Biochemist: The target is LINE-1 type transposase domain-containing 1 from Notothenioidei, possibly a single domain: MSQLDARRETVNQFNKRLVAAETLAGDNFERITSTEKTVEILLTQNKSLLDRLDDMENRSRRVNLRIINIPEGSEKGRDPTEFISDLLMGSLGPDVLSKPPELERAHRSLAPRPGPGGRPRPFVICFHRFQEREKVLRWTRQHELKYRDTSLRVYPDVSAITAKKRAAFNKIKQALYQKGVKFRLLFPARLQVSFEDGTFTFETPEDAHAFYNERVMGKE

The starting minibinder is: SDEEDEEFSKKLEKAFDKAMDAIEELIDEYKKKYGEFSEEYDDFLDSMETEMALLQIFMEDYRRRRR

Predicted structure:
Amino acid sequence: MSQLDARRETVNQFNKRLVAAETLAGDNFERITSTEKTVEILLTQNKSLLDRLDDMENRSRRVNLRIINIPEGSEKGRDPTEFISDLLMGSLGPDVLSKPPELERAHRSLAPRPGPGGRPRPFVICFHRFQEREKVLRWTRQHELKYRDTSLRVYPDVSAITAKKRAAFNKIKQALYQKGVKFRLLFPARLQVSFEDGTFTFETPEDAHAFYNERVMGKE
Amino acid sequence: SDEEDEEFSKKLEKAFDKAMDAIEELIDEYKKKYGEFSEEYDDFLDSMETEMALLQIFMEDYRRRRR
Repeated sequence: MSQLDARRETVNQFNKRLVAAETLAGDNFERITSTEKTVEILLTQNKSLLDRLDDMENRSRRVNLRIINIPEGSEKGRDPTEFISDLLMGSLGPDVLSKPPELERAHRSLAPRPGPGGRPRPFVICFHRFQEREKVLRWTRQHELKYRDTSLRVYPDVSAITAKKRAAFNKIKQALYQKGVKFRLLFPARLQVSFEDGTFTFETPEDAHAFYNERVMGKE
Repeated sequence: SDEEDEEFSKKLEKAFDKAMDAIEELIDEYKKKYGEFSEEYDDFLDSMETEMALLQIFMEDYRRRRR
């Protein structure tokens, strides 16, 4: 066996190692690419599922209101649902409500009772009829709802995701207000802007800001 | 420690109460300035209701997690 034959075998073994390494690298690139595609699909599905859950939660809350500032213990010895129904009937009066509103249920939020001097837990009020819920909400926007000497506040019962989405528009709403541009935040969380001859609707604050910078500030 | 955690919890509850009180005062001031029948009051009220809801959700979640 010559030294030339031994060197040829060494080169052949080196080439076999190189091909094996290249094959392994190719397999690893395929695995990485497949994993990246799977991650993209899962992220898209996760967003879609979260949006669906938020829609379902808001639909179930559609007939709900929250009432805050009712002192802890005010409903003691009474059915909380009847307590709230009577409170609303007594405050709004027969000119707005022909009868006590029909509530499926009313209860304090599921949280520990606050310590002395803390704010009362809100009531969650579930109406049987959306139209009665709307009458109460509209009335409370223009009139003071009171219980004894305490001023109460009423607002829609929205999901955490929807509340965060709505609050994210606060900056752009302020900017539009300062420029005299009319807007309305639509349920669940879409900003409608009336500008020039058109009406524009934005699903995100980023899109609303892009419109503002291009169309509103660009005309300045 | 448990004492530091309880002290922080008390501070957080006070901060929440103050924030809710401040928002309610702003609502009342805005109603006086623009009147309850104005679009300006309605838009402001919606924004403040959203902020109150977020504060409430945060505190309910915090209270739940401490248990």

How does it sit?

Structural biologist: Structures and outcomes alike are predictions, with nothing measured. The binder's first helix presents acids to target Arg119 and Arg153. Its second runs from target Lys182 past Arg166 and Tyr155 to Pro112, and the connecting loop touches target Gln142.

Biochemist: What does Ala53→Leu do in the binder's second helix?

Structural biologist: Ala53 only grazes target Tyr155. The substitution is expected to enhance affinity and becomes the reference. Leucine reaches target Arg66, Tyr155 and Val158, probably filling spare space.

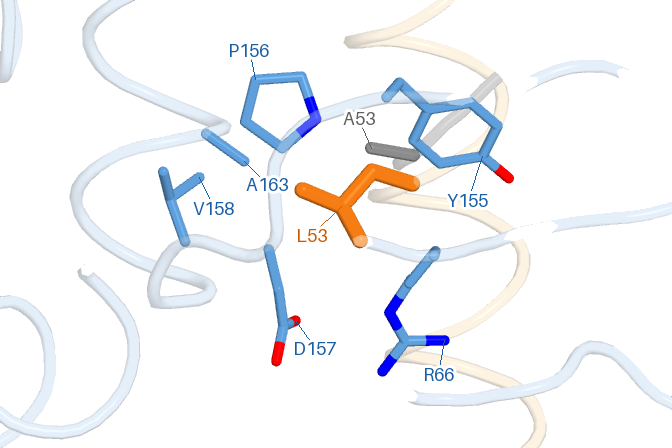
Ala53→Leu near Arg66, Tyr155 and Val158, with the old side chain gray, the new orange and target residues blue. Dashes in these pictures mark polar contacts in a single prediction; some don't hold up in repeat predictions, and the text doesn't count them.

Biochemist: And Glu24→Ile + Asp46→Glu?

Structural biologist: Glu24 hydrogen-bonds to target Asn69 and pairs with Arg119 and Arg153; Asp46 pairs with target Arg166. The mutant is inferior by the score. Glu46 keeps its salt bridge, but isoleucine merely rests against Arg153, so the lost polar network is the likelier cost.

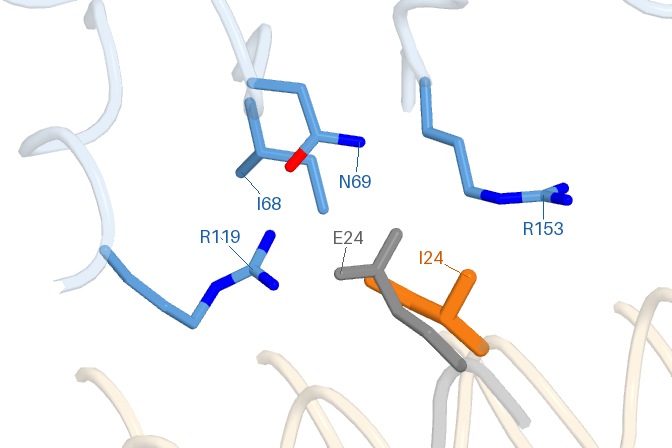
Glu24→Ile near target Asn69, Arg119 and Arg153.

Biochemist: Thr50→Asp + Arg63→Tyr?

Structural biologist: Thr50 touches target Ala163 and Ala167, and Arg63 touches target Ala111. This pair is superior by the score and carries forward. Asp50 takes over the Arg166 salt bridge from Asp46, while tyrosine covers Ala111 and Pro112. Either could help.

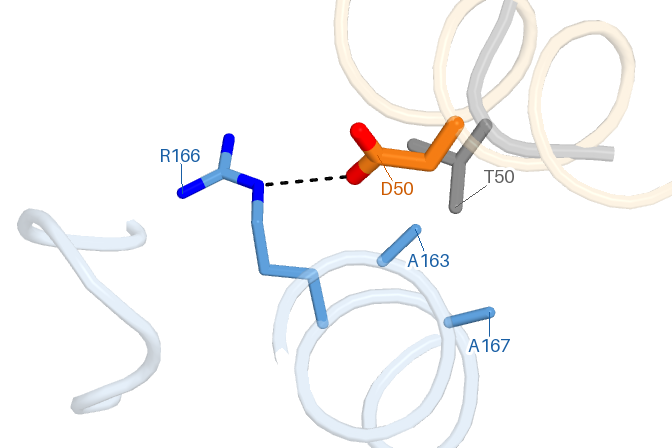
Thr50→Asp beside target Ala163, Arg166 and Ala167.

Biochemist: What about Glu24→Gln + Phe37→Gln?

Structural biologist: Glu24 holds its polar network, and Phe37 in the loop lies against target Gln142. Expected affinity falls sharply. Gln24 scarcely reaches the arginines and Gln37 has no lasting contact, suggesting that an amide cannot replace the charge at 24.

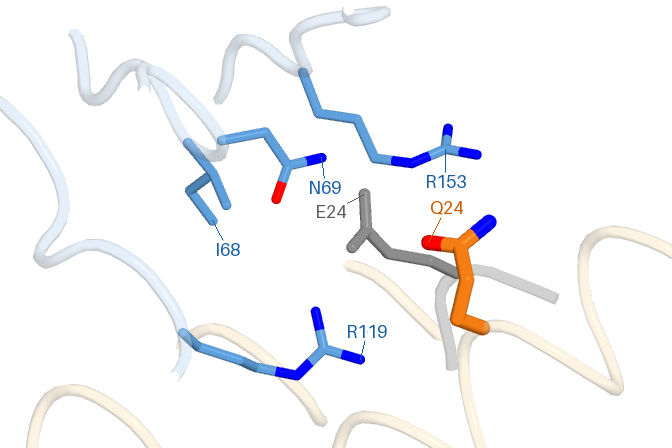
Glu24→Gln near target Asn69, Arg119 and Arg153.

Biochemist: Ile27→Leu + Glu49→Arg?

Structural biologist: Ile27 leans on target Arg153; Glu49 pairs with target Arg141 and touches Tyr155. The result is far inferior by the score. Leucine preserves its contact, but Arg49 puts positive charge beside Arg141, probably trading attraction for repulsion.

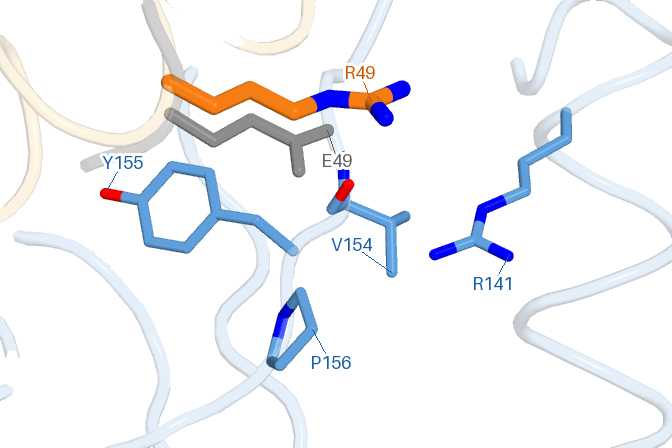
Glu49→Arg beside target Arg141 and Tyr155.

Biochemist: Glu24→Ser + Glu49→Gln?

Structural biologist: Between them, these glutamates pair with target Arg119, Arg153 and Arg141. Replacing them is expected to reduce affinity greatly. Serine hardly reaches the target and glutamine retains only Tyr155, so lost charge pairing may suffice, without any repulsion.

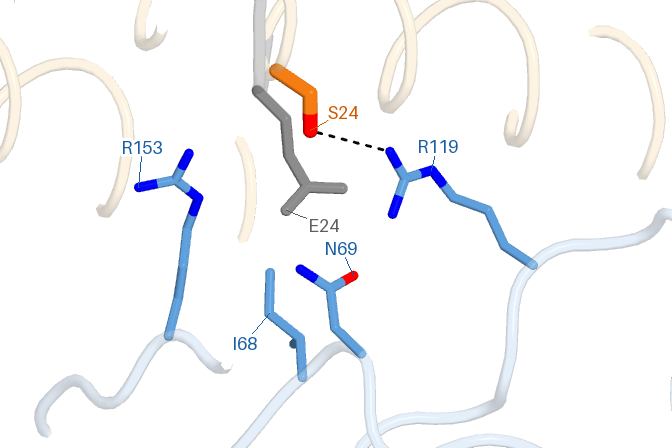
Glu24→Ser near target Asn69, Arg119 and Arg153.

Biochemist: How does Ile27→Thr + Arg64→Lys fare?

Structural biologist: The old residues touch target Arg153 and Leu110, respectively. By the score, the mutant is inferior. Both contacts persist, leaving the decline unexplained.

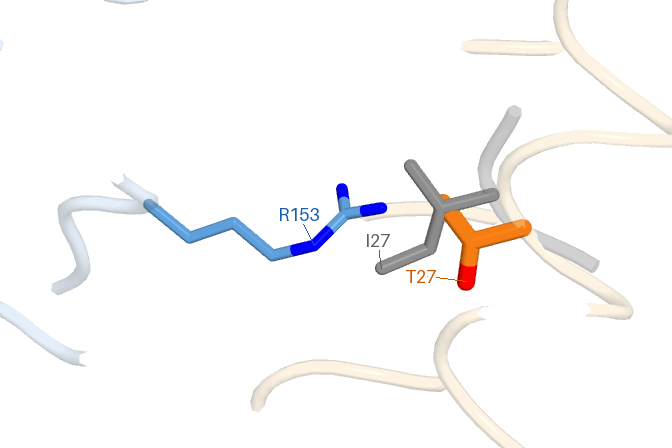
Ile27→Thr beside target Arg153.

Biochemist: Ser47→Thr + Glu49→Met?

Structural biologist: Ser47 hydrogen-bonds to target Asn170 and Lys173, and Glu49 pairs with Arg141. A large reduction in affinity is expected. Threonine just touches Lys173 and methionine Tyr155, so nonpolar contact apparently cannot repay the lost polar bonds.

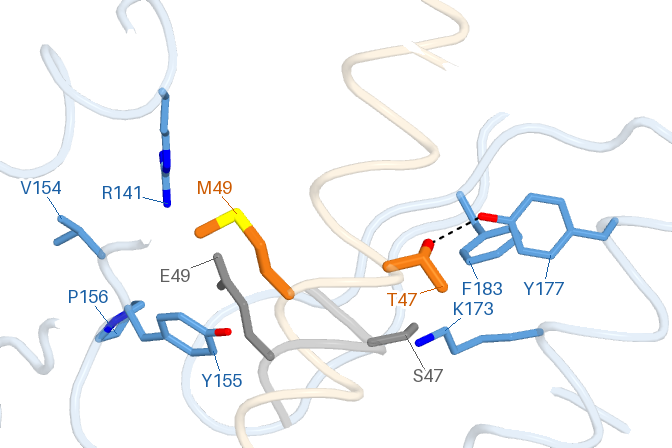
Glu49→Met + Ser47→Thr with target Arg141, Tyr155 and Lys173.

Biochemist: Glu36→Arg + Asp46→Glu?

Structural biologist: Glu36 in the loop brushes target Gln142, and Asp46 now pairs with target Arg141. The mutant is expected to enhance affinity and becomes the reference. Arg36 hydrogen-bonds to the target backbone at Thr140, Gln142 and His143, while Glu46 bridges Arg166 and Lys173. Longer reach may help both, but their contributions cannot be separated.

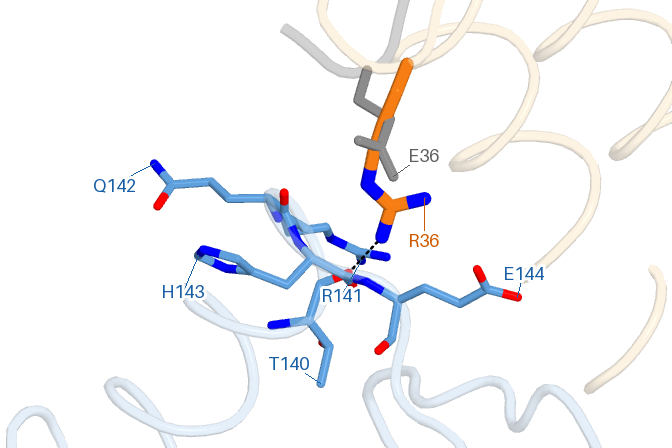
Glu36→Arg beside target Thr140, Gln142 and His143.

Biochemist: Phe37→Pro alone?

Structural biologist: Phe37 still rests on target Gln142. Expected affinity is essentially unchanged, and the reference stays. Proline makes no persistent contact and Arg36 loses its backbone bonds, while binder Asp43 gains a salt bridge to target Lys173. The ring seems dispensable, which points to position 24 in the earlier double glutamine mutant.

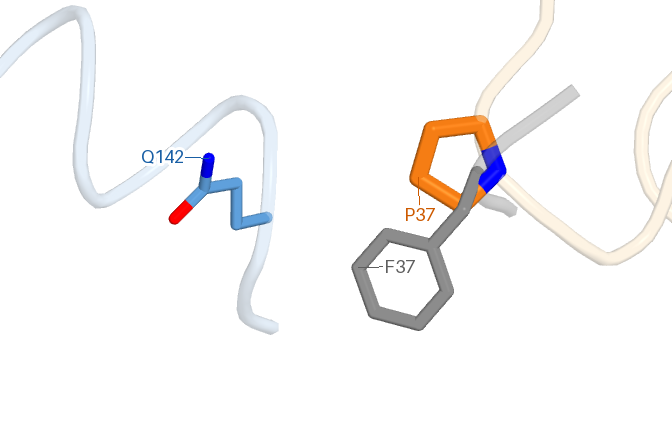
Phe37→Pro near target Gln142.

Biochemist: Leu45→Glu + Leu54→Met?

Structural biologist: Leu45 skims target Arg141, while Leu54 sits against target Ala163 and Lys164. This is expected to reduce affinity. Glu45 gains a salt bridge to Arg153 and methionine shifts to Lys164 and Ala167. Binder Glu24 and Arg36 lose contacts, perhaps outweighing the gain.

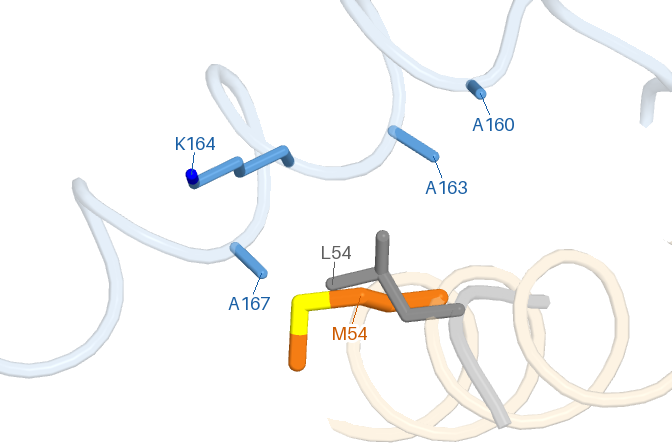
Leu54→Met beside target Ala163, Lys164 and Ala167.

Biochemist: Leu53→Tyr + Gln56→Phe?

Structural biologist: Leu53 nestles against target Arg66, Val158 and Ala163; Gln56 hydrogen-bonds to Arg66 and Tyr155 and touches Pro122. The mutant proves much inferior by the score. Tyrosine adds hydrogen bonds to target Asp157 and the Val158 backbone, but phenylalanine, against Ile68 and Pro122, cannot supply glutamine's bonds. That loss, or crowding, may be responsible.

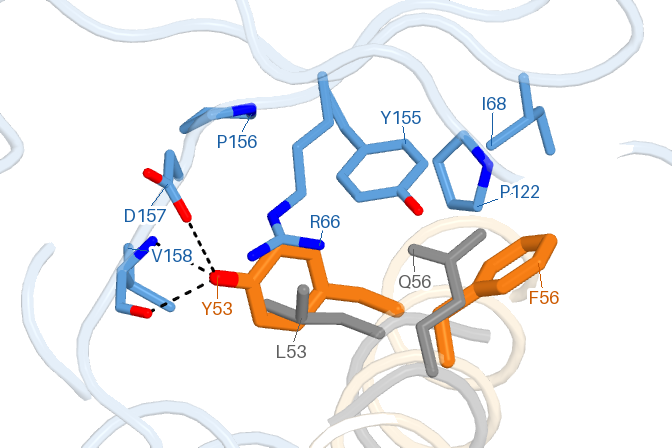
Leu53→Tyr + Gln56→Phe among target Arg66, Ile68, Pro122 and Tyr155.

Biochemist: Glu46→Met + Glu49→Val?

Structural biologist: These acids pair with target Arg166, Lys173 and Arg141. Affinity is expected to drop steeply. Methionine finds no stable partner and valine keeps only Tyr155, probably leaving those basic residues poorly compensated.

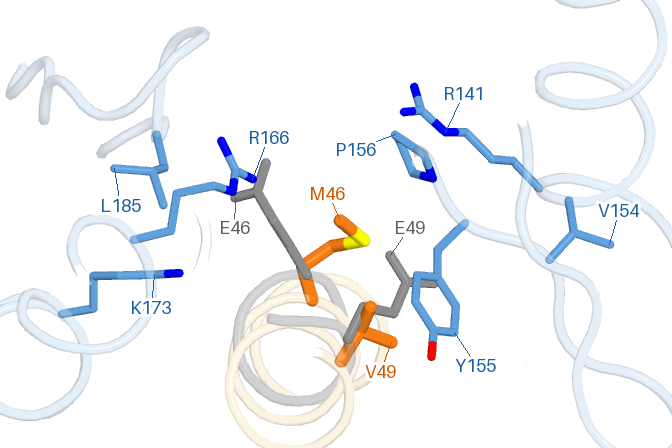
Glu49→Val + Glu46→Met near target Arg141, Tyr155, Arg166 and Lys173.

Biochemist: Asp17→Trp + Glu49→Phe?

Structural biologist: Asp17 in the first helix contacts target Arg119 and bonds to its backbone; Glu49 pairs with Arg141. The score marks this mutant as far inferior. Tryptophan lies against target Pro114, Arg119 and Arg121, and phenylalanine against Arg153 and Tyr155. The added surface seemingly cannot replace the polar bonds.

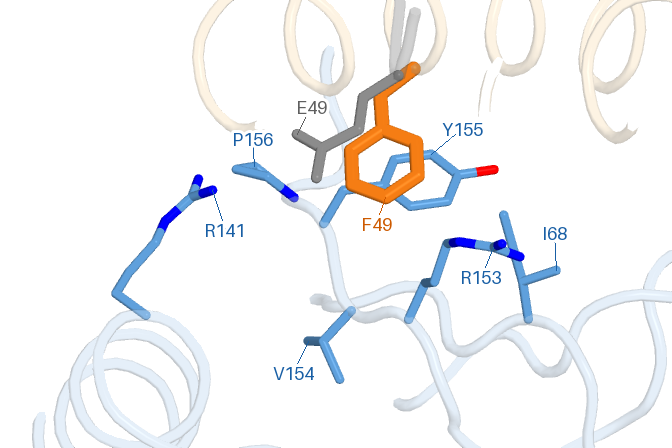
Glu49→Phe near target Arg141, Arg153 and Tyr155.

Biochemist: Asp17→Tyr + Glu60→Arg?

Structural biologist: Asp17 bonds to the Arg119 backbone, while Glu60 pairs with target Arg66 and touches Ser109. The pair is expected to reduce affinity markedly. Tyrosine touches only target Pro114, Arg60 has no steady partner, and binder Glu24 loses its bonds to Asn69 and Arg119. Both ends of the interface probably suffer.

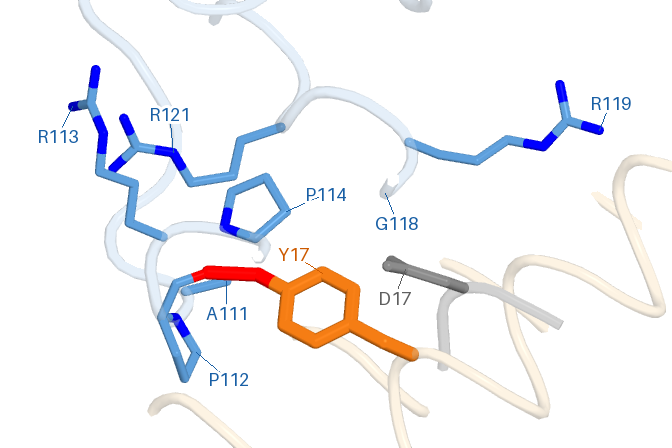
Asp17→Tyr near target Pro114 and Arg119.

Biochemist: Glu24→Gly + Asp50→Leu?

Structural biologist: Glu24 engages target Asn69, Arg119 and Arg153, and Asp50 pairs with Arg166. The mutant comes out inferior by the score. Glycine offers only a backbone hydrogen bond to Arg153, and leucine covers Ala163, Arg166 and Ala167. Lost salt bridges are again a plausible cause.

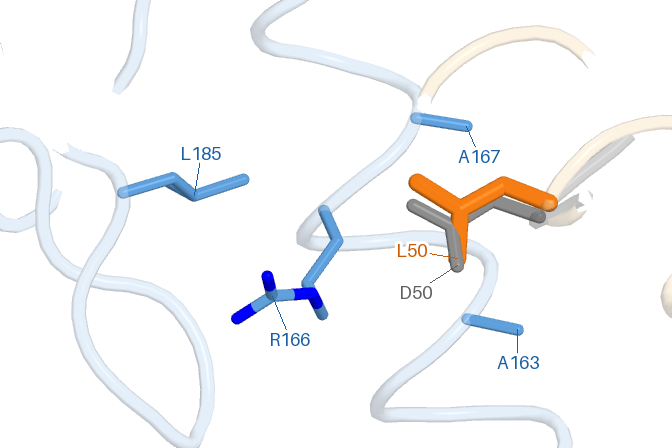
Asp50→Leu beside target Ala163, Arg166 and Ala167.

Biochemist: Arg36→Ser + Tyr63→Arg?

Structural biologist: Arg36 bonds to the target backbone around Gln142, and Tyr63 covers target Ala111 and Pro112. Expected affinity is reduced. Arg63 keeps both contacts, serine merely touches Gln142, and binder Gln56 loses its hydrogen bonds. The cause is uncertain, since Phe37→Pro sheds Arg36's bonds without penalty.

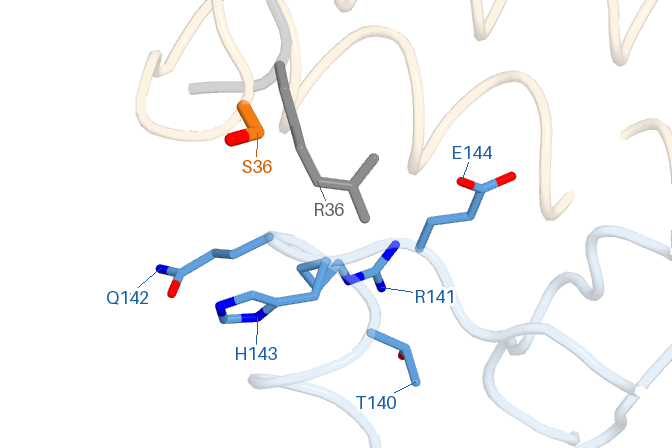
Arg36→Ser beside target Thr140, Gln142 and His143.

Biochemist: Which design is best overall?

Structural biologist: The one with Glu36→Arg + Asp46→Glu + Thr50→Asp + Ala53→Leu + Arg63→Tyr. It is far superior to the start by the score, with a confidently predicted interface: SDEEDEEFSKKLEKAFDKAMDAIEELIDEYKKKYGRFSEEYDDFLESMEDEMLLLQIFMEDYYRRRR

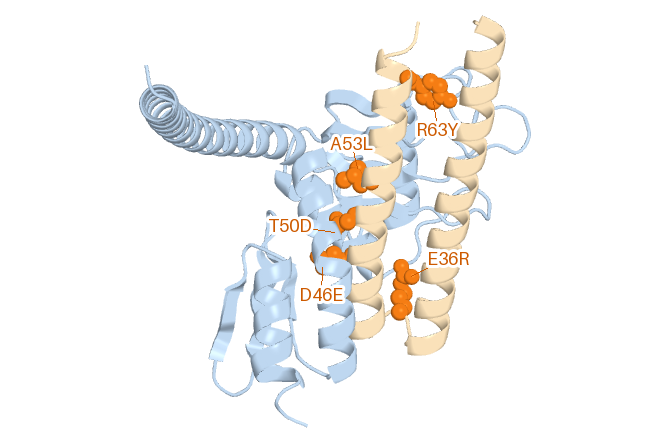
The final complex, with target pale blue, binder pale orange and side chains differing from the start as orange spheres.

Biochemist: What does this target want from a binder?

Structural biologist: The predictions favor acids facing its basic residues: Glu24 at Arg119 and Arg153, Glu49 at Arg141, Glu46 and Asp50 around Arg166, and Glu60 at Arg66. Every mutant replacing Glu24 or Glu49 fares worse, though each carries a second substitution.

Between those charges, they favor leucine at binder position 53, the only gain shown in isolation, and hydrogen-bonding side chains such as Asp17, Ser47 and Gln56. Arg36 and Tyr63 suit the edges, on evidence from paired substitutions, while position 37 tolerates proline. They disfavor neutralizing or reversing the key acids, and trading polar bonds for bulky rings, even when the rings touch more of the target.